Minibinder design against a Rhabditida gamma-glutamylcyclotransferase family protein

The target was a gamma-glutamylcyclotransferase family protein from Rhabditida nematodes, possibly a single domain of it.

Target sequence: MENNIYVFVYGTLKKNEPNNHVISDTKTGCHEFISSAKTIPKYTLVVGTKFNIPFCLEIKNKGNQIVGEVYKIDSKKLEVLDELEGYPKFYTRKLIDVICEDGNILKAWIYLLPKYGDEFLKEVSEEMICYSSKGSHGREYVTRSQREERDRNYRLRENPLYYVGLGQDV

Starting binder, a 75-residue minibinder with two helices: MSFFEDEEELEELIRYLMRRLRRLMRRLQRRRRRNDSDDEDDEDDELGASIIDRLWDQIEFLIEIREEQRRRRRN

In silico complex, binder last:
Amino acid sequence: MENNIYVFVYGTLKKNEPNNHVISDTKTGCHEFISSAKTIPKYTLVVGTKFNIPFCLEIKNKGNQIVGEVYKIDSKKLEVLDELEGYPKFYTRKLIDVICEDGNILKAWIYLLPKYGDEFLKEVSEEMICYSSKGSHGREYVTRSQREERDRNYRLRENPLYYVGLGQDV
Amino acid sequence: MSFFEDEEELEELIRYLMRRLRRLMRRLQRRRRRNDSDDEDDEDDELGASIIDRLWDQIEFLIEIREEQRRRRRN
């Protein structure tokens, strides 16, 4: 009857990364950190865009086992993560085997980017095994505040709704 | 490698994410207008901001693909 849900996170949701609070927030569901872990299947982990966002790709005959973290979550938290990741329309997810520090193997959900353009692959970082927002490859993650300061005019030209949501008074 | 099958699929996804972004921004704006300033709502604001930031990343990514596809068709 009880249904254990595990999620494997490899990017900004990891402990000590900028978005960990999304998984750890107790008002939006339950979480338990289980272990650092490694994917048994191979994936291509890169950072891309001008904001150095981590993406995990499934490319045939390529990739590495990825180092990340496994959390046990409830269905409410899974819904929050699905919302954050734009699943199923933006990211897909797969249930995969991951191996924990103690050698235990768990089935955990991983979010994967299924579609991208040709130029995206030309502009991403080198493949990595373990992500850090500090940019072990020289590409530091760009936080929300840095984006608003640096790229405000670009976003304003593309989407005036951004003004409505972030600072307009009635 | 996977690509979007056609421009309409890509446009529909962009529109979907933009609608979601609009809803979240309006929700955040309404909360700040009420001057509900000093309660534990700060955690909800941080989560909302992270979701909005992630949606922006997704939308910008898709817009870049759309512009790439448009350049190819013009050439």

The starting site ran from target H21 and V22, past E83, L84 and E85, across a hydrophobic patch around F90, to the loop containing K115 through E119. The binder's second helix supplied most contacts. All structures and binding changes here were computed, and none was measured experimentally. Each step mutated the running best and was compared with it. Mutated residues belong to the binder, and the partners named for them belong to the target.

Step 1. The mutations were E9Q, Q29M, S50T and R54M. E9 had formed a salt bridge with target K115, Q29 had no steady partner, and S50 hydrogen-bonded to N19 and H21. R54 hydrogen-bonded to T12, lay against L84 and paired with E85. Predicted affinity decreased sharply, and the binder could not be placed reliably. Methionine cannot reproduce arginine's polar bonds, a plausible but unisolated cause.

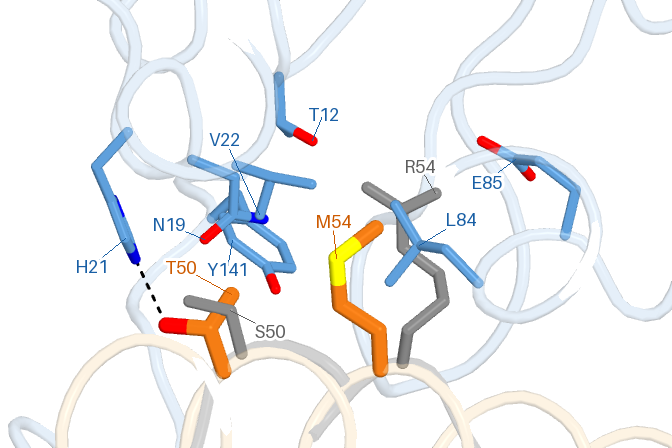
S50T and R54M near target T12, N19, H21 and E85, with old side chains gray, new ones orange and target residues blue. Each close-up shows one of several predicted models, with close polar atoms joined by dashes; the discussion ignores those that don't recur across predictions.

Step 2. E46D, A49L, I51W and Q58Y came together. E46 had rested on target H21, A49 grazed R144, and I51 touched L84. Q58 hydrogen-bonded to the backbone of L84 and E85 beside F90. The predicted effect was strongly negative, with no dependable binding geometry. Two bulky aromatics near target L84 may have crowded the helix.

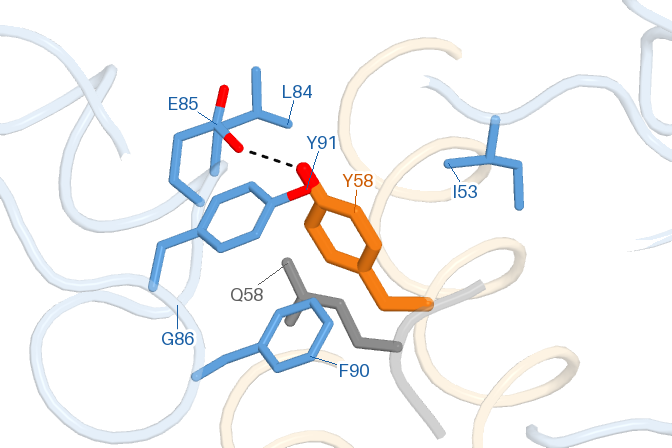
Q58Y with target L84, E85, G86 and F90.

Step 3. This step combined D41N, Q58L, E60D and F61L. D41 had brushed target K27, and E60 had brushed F51 and Y154. Q58 held its backbone hydrogen bonds, while F61 sat among F55, F90, L113, Y116 and F120. The set was predicted to be highly damaging and left the placement uncertain. Leucine offers neither glutamine's amide nor phenylalanine's broad face, so either loss could have mattered.

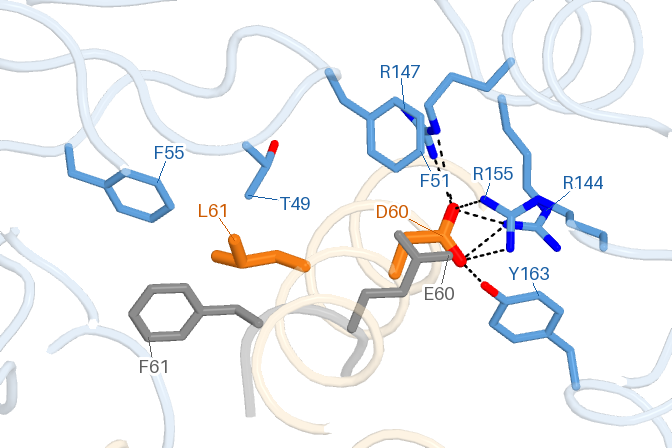
F61L and E60D with target T49, F51, F55 and R147.

Step 4. L13F, L21F and E68V were introduced. L13 had touched target K89, and L21 had no regular contact. E68 hydrogen-bonded to the backbone of E119, despite their like charges. Predicted affinity decreased. F13 additionally reached F90, but V68 lost the hydrogen bond, and the binder shifted, breaking its salt bridges to target K115 and D118. Those polar losses probably outweighed the added packing.

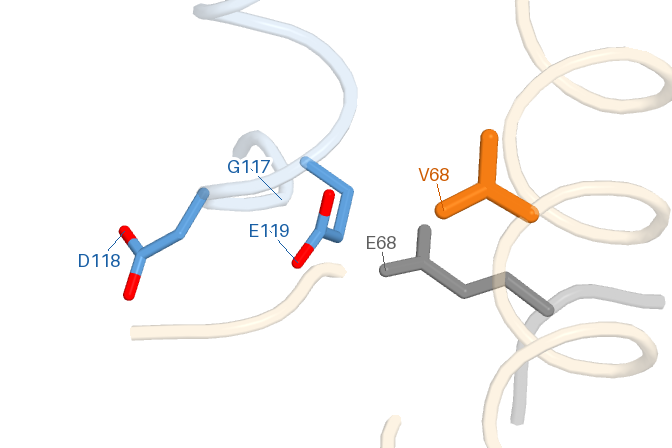
E68V with target G117, D118 and E119.

Step 5. Next came M18R, S50D and Q58M. M18 had grazed target L161, S50 bonded to N19 and H21, and Q58 to the L84 and E85 backbone. The combination was predicted to destabilize the complex. R18 found no partner, although D50 kept the H21 bond and paired with R144. M58 lay against E85, G86, F90 and Y91, suggesting that nonpolar contact was a poor substitute for the backbone bonds.

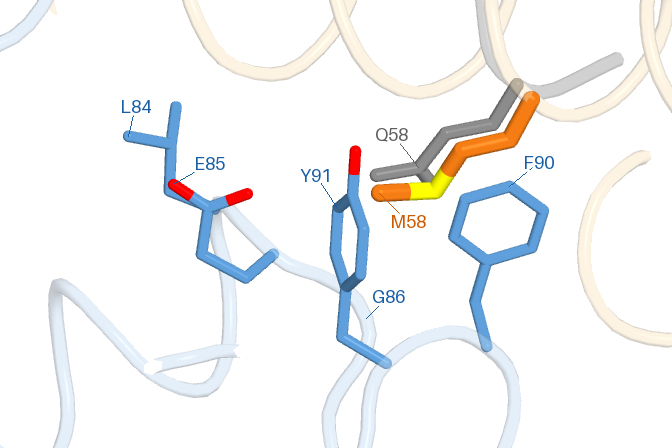
Q58M with target L84, E85, G86, F90 and Y91.

Step 6. The mutations were S2I, F3Y and W56Y. S2 had skimmed target Y116, F3 lay on Y116 and G117, and W56 had no steady partner. A large decrease in predicted affinity followed, and the model settled on no reliable arrangement. The old contacts did not explain so large a change.

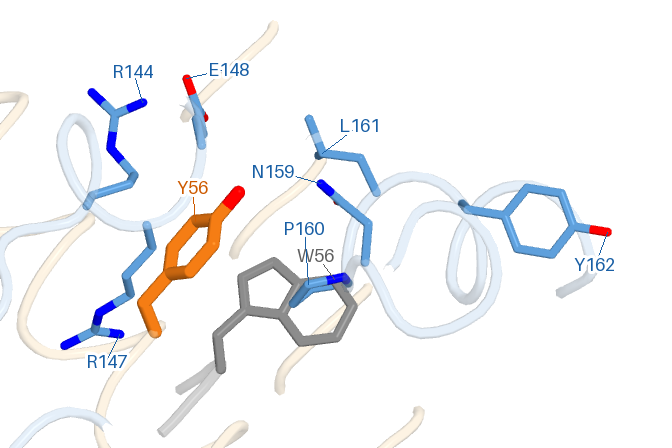
W56Y with target R144, R147, P160 and L161.

Step 7. L13M, R22L, R33G and W56D were combined. Only L13 had a consistent partner, target K89. They were predicted to be tolerated, with essentially no change, and were not kept. In a shifted pose, M13 added F90, L22 met P160 and Y163, and D56 paired with R147 and hydrogen-bonded to Y154. Extra contacts alone evidently did not ensure a predicted gain.

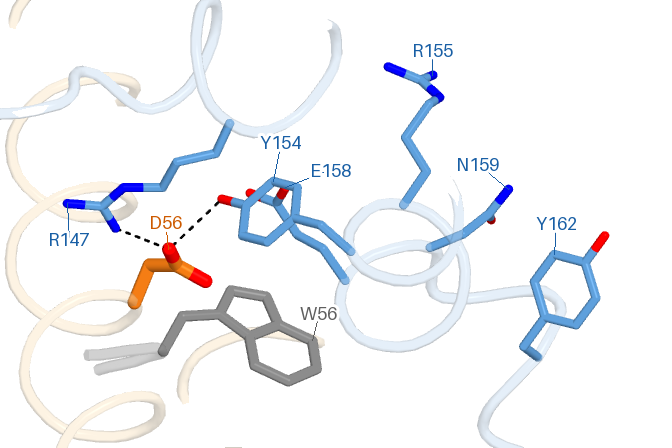
W56D with target R147 and Y154.

Step 8. This step made S50A, I52V and D57F. S50 had bonded to target N19 and H21, I52 had no steady contact, and D57 touched I53 while pairing with R147. Predicted affinity increased, and this design became the running best. F57 nestled among F51, I53, F55 and F90, whereas A50 and V52 made only light contact. The pose shifted, bringing binder W56 and I59 onto target P160. An aromatic ring probably suited this hydrophobic patch better than a carboxylate, though it was not tested alone.

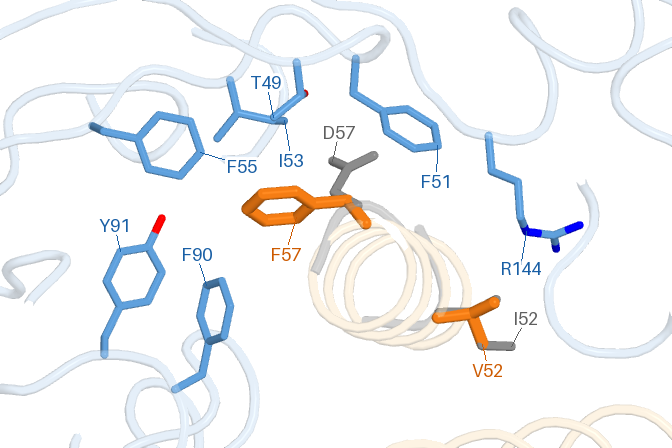
D57F and I52V with target F51, I53, F55, F90 and R144.

Step 9. F3R, R54K and F57P followed. F3 had lain along target Y116 to D118, R54 engaged T12, L84 and E85, and F57 occupied the hydrophobic patch. The predicted effect was negative. R3 paired with D118, and K54 kept the E85 salt bridge but lost the T12 hydrogen bond. P57 retained only F51 and I53, and proline may also have disturbed the helix.

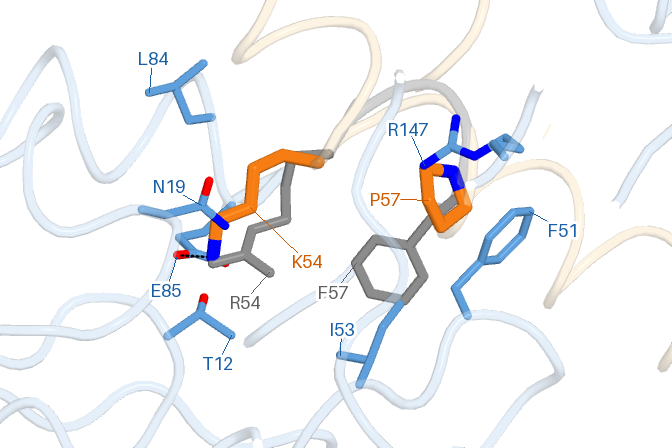
F57P and R54K with target T12, F51, I53 and E85.

Step 10. The mutations were W56Q, F61M and R70V. W56 had come to touch target F51, R144, Y154, N159 and P160, with a hydrogen bond to Y154. F61 contacted T49, F90, L113, Y116 and F120, and R70 had no partner. The set was predicted to destabilize the complex severely. Q56 made just a hydrogen bond to R147, while M61 gained F55 but lost T49 and Y116. Removing both rings likely cost substantial packing.

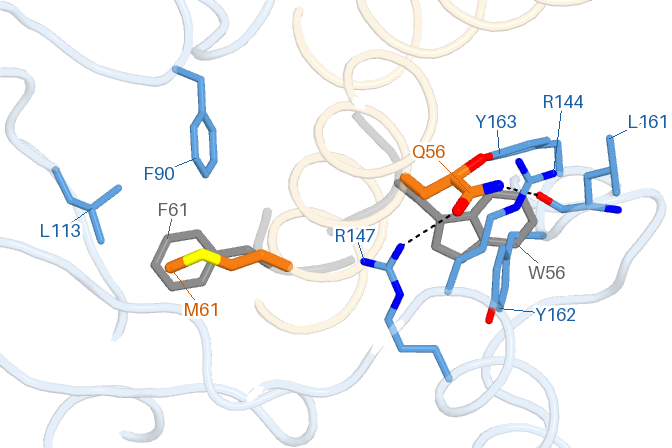
F61M and W56Q with target F90, L113, R144 and R147.

Step 11. E40Y, E43S, W56Y and E60A were made together. E40 had no steady partner, E43 sat near the like-charged target D25, and W56 lay between F51 and P160. E60 touched that same pair and formed a salt bridge with R147. The set was predicted to be advantageous and was carried forward. Y56 contacted F51, P160 and L161 and hydrogen-bonded to D151, while Y40, S43 and A60 made little or no contact. Relief of repulsion near D25 may have helped. W56Y had also appeared in step 6, so its companions or the changed pose probably mattered.

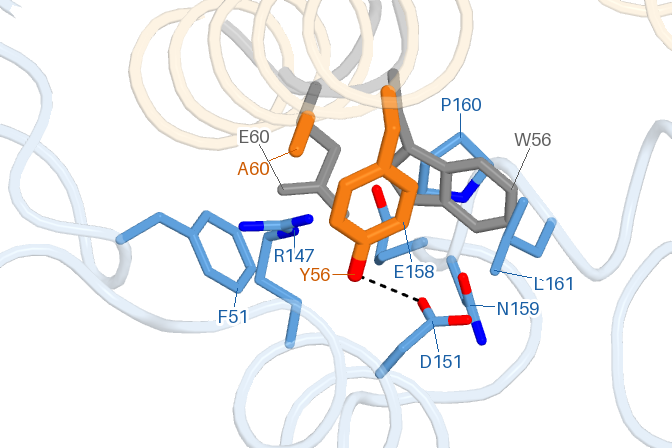
W56Y and E60A with target F51, D151, P160 and L161.

Step 12. Y56L, F57P and R72N came next. Y56 had engaged target F51, D151, P160 and L161, F57 touched F51 and I53, and R72 paired with D118. Predicted affinity decreased steeply, leaving no trustworthy model of the complex. Losing adjacent aromatics while placing proline within the helix was a likely cause.

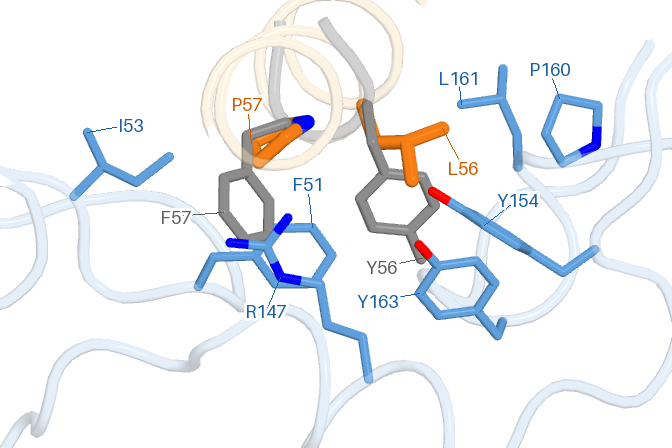
Y56L and F57P with target F51, I53, P160 and L161.

Step 13. This step combined F4Y, R20M, M25E and I65V. F4 had rested on target K115 and I65 on Y116. R20 bound E83 through a salt bridge and a backbone hydrogen bond, and M25 had no steady partner. The mutations were predicted to be damaging. Y4 kept K115 and E25 paired with R144, but M20 lost E83 and the shorter V65 only grazed G117. Those losses may have outweighed the new salt bridge.

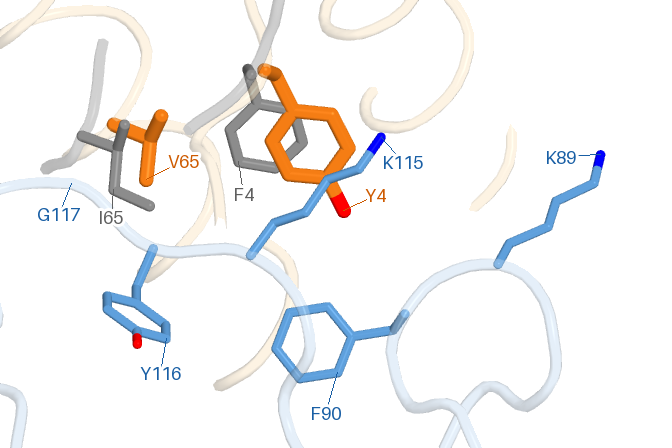
F4Y and I65V with target K115, Y116 and G117.

Step 14. The mutations were D53L, Q58K and I65V. D53 had formed salt bridges with target R144 and R147, Q58 bonded to the E85 backbone beside F90, and I65 touched Y116. The predicted effect was strongly negative, and the binder's position became uncertain. Leucine cannot balance the arginines, and lysine may have put a charge in too enclosed a spot.

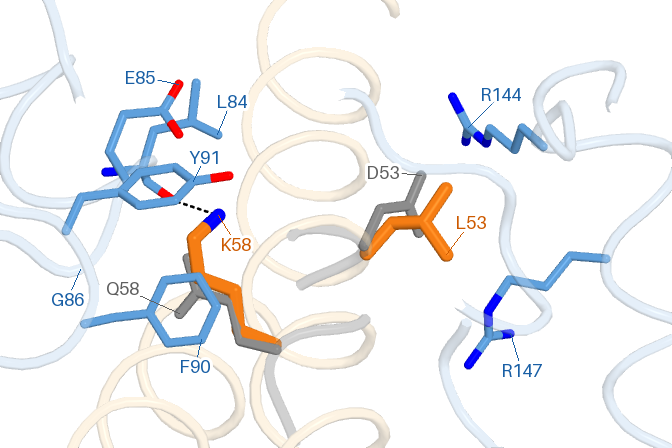
Q58K and D53L with target E85, F90, R144 and R147.

Step 15. L17F, L24K, I63M and R72K were introduced. L17 had just reached target F90, L24 had no regular partner, I63 touched E158, and R72 paired with D118. The set was predicted to stabilize the complex and gave the new running best. F17 lay against G86, K89 and F90, K24 formed a salt bridge with E83, M63 met Y163, and K72 preserved the D118 pairing. A larger ring and a complementary charge on the first helix plausibly shared the credit.

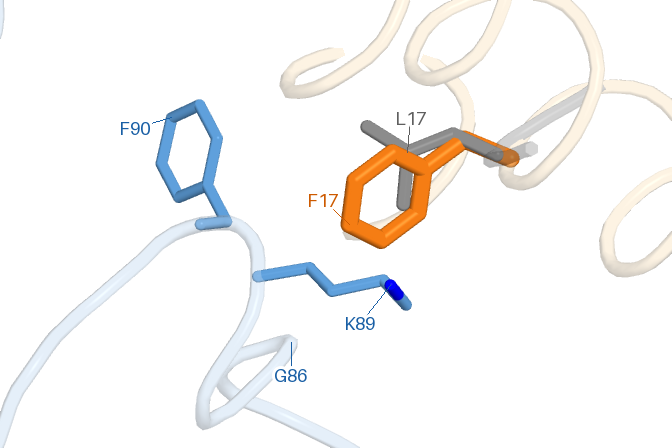
L17F with target G86, K89 and F90.

Step 16. Y16R, L47R, Q58K and E68N were combined. Y16 had rested on target K89, and L47 among V22, T28 and V80. Q58 bonded to the backbone of L84 and E85, and E68 to that of D118 and E119. Predicted affinity decreased greatly, with no reliable docking. Arginine was probably ill suited both beside K89 and on a largely nonpolar surface, and Q58's amide was again missing.

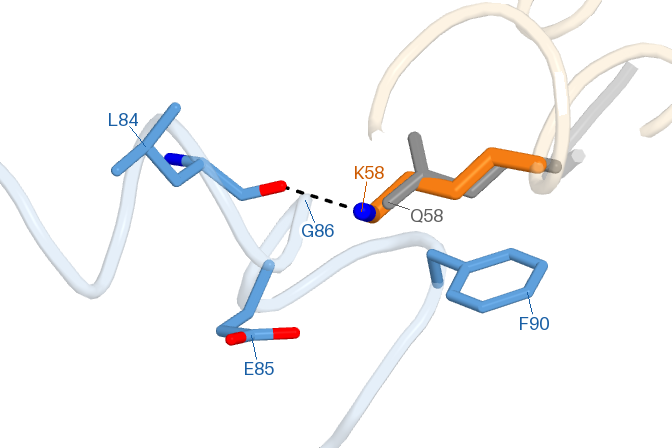
Q58K with target L84, E85, G86 and F90.

Step 17. This step made A50K, R54Y and R71G. A50 had lightly touched target N19, H21, V22 and L84, R54 engaged T12, L84 and E85, and R71 grazed E119. The set was predicted to be very damaging. K50 met H21 and G71 had no partner. Y54 hydrogen-bonded to E85 but lost the salt bridge and the T12 bond, and binder K24 separated from target E83. Larger residues at binder position 50 and the loss of arginine's network may both have been costly.

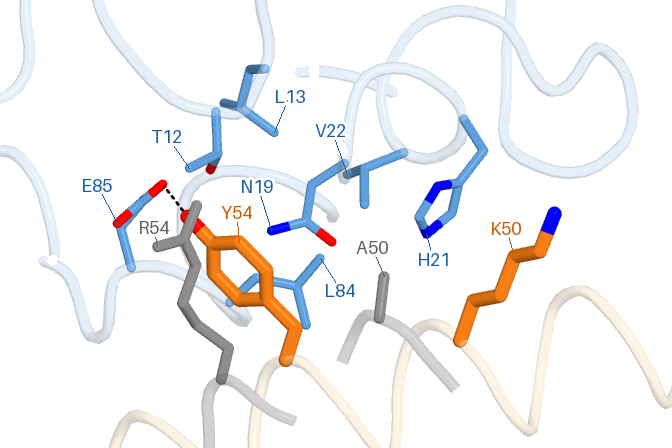
R54Y and A50K with target T12, N19, H21, L84 and E85.

Step 18. The mutations were F3Y, E9N and F61R. F3 had lain on target G117 and D118, E9 brushed K115, and F61 sat among T49, F90, L113, Y116 and F120. They were predicted to destabilize the complex strongly, and no convincing placement emerged. Burying a charge in that hydrophobic pocket was the likeliest reason, although F3Y had also been part of the large decrease in step 6.

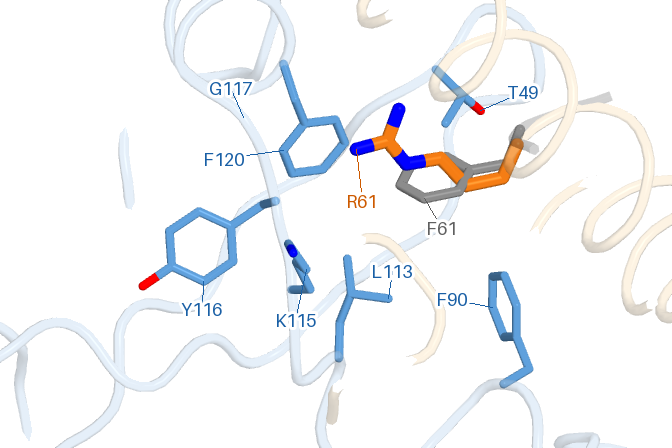
F61R with target T49, F90, L113, Y116 and F120.

The best design overall came from step 15 and carried the mutations of steps 8, 11 and 15. Its predicted affinity was far above that of the starting binder, and its interface was modelled with confidence.

Final sequence: MSFFEDEEELEELIRYFMRRLRRKMRRLQRRRRRNDSDDYDDSDDELGAAIVDRLYFQIAFLMEIREEQRRKRRN

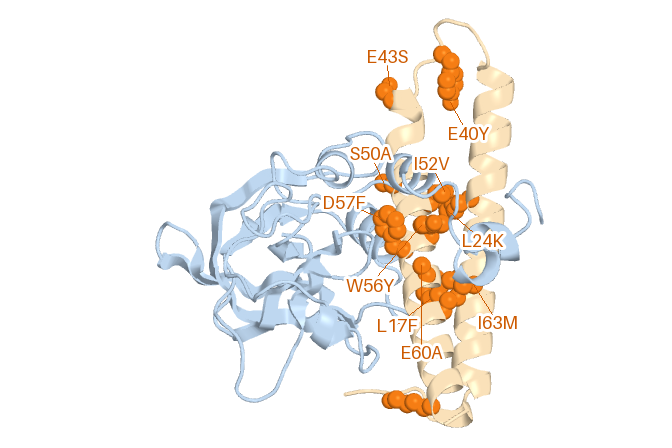
The whole final complex, with the target pale blue, the binder pale orange and side chains that differ from the start as orange spheres.

Because mutations always came in groups, preferences at single positions remained inferences. The predictions favored an aromatic core on the binder: Y56 between target F51 and P160, F57 against F51 and I53, F61 in the pocket lined by F90, L113, Y116 and F120, and F17 beside K89 and F90. Binder L47 and I65 extended the nonpolar contact to target V22 and Y116, respectively.

Around that core, the predictions favored specific polar partners. Binder Q58 bonded to the backbone of target L84 and E85, and R54 linked T12 with E85. Every design that replaced either, or F61, had lower predicted affinity. Binder D53 complemented target R144, E68 bonded to the D118 and E119 backbone, R20 and K24 paired with E83, and a basic residue at position 72 met D118. The predictions also favored a small residue at binder position 50. They weighed against proline at 57, smaller or charged side chains at 61, positive charge at 47 or 58, and trading backbone hydrogen bonds for nonpolar contact.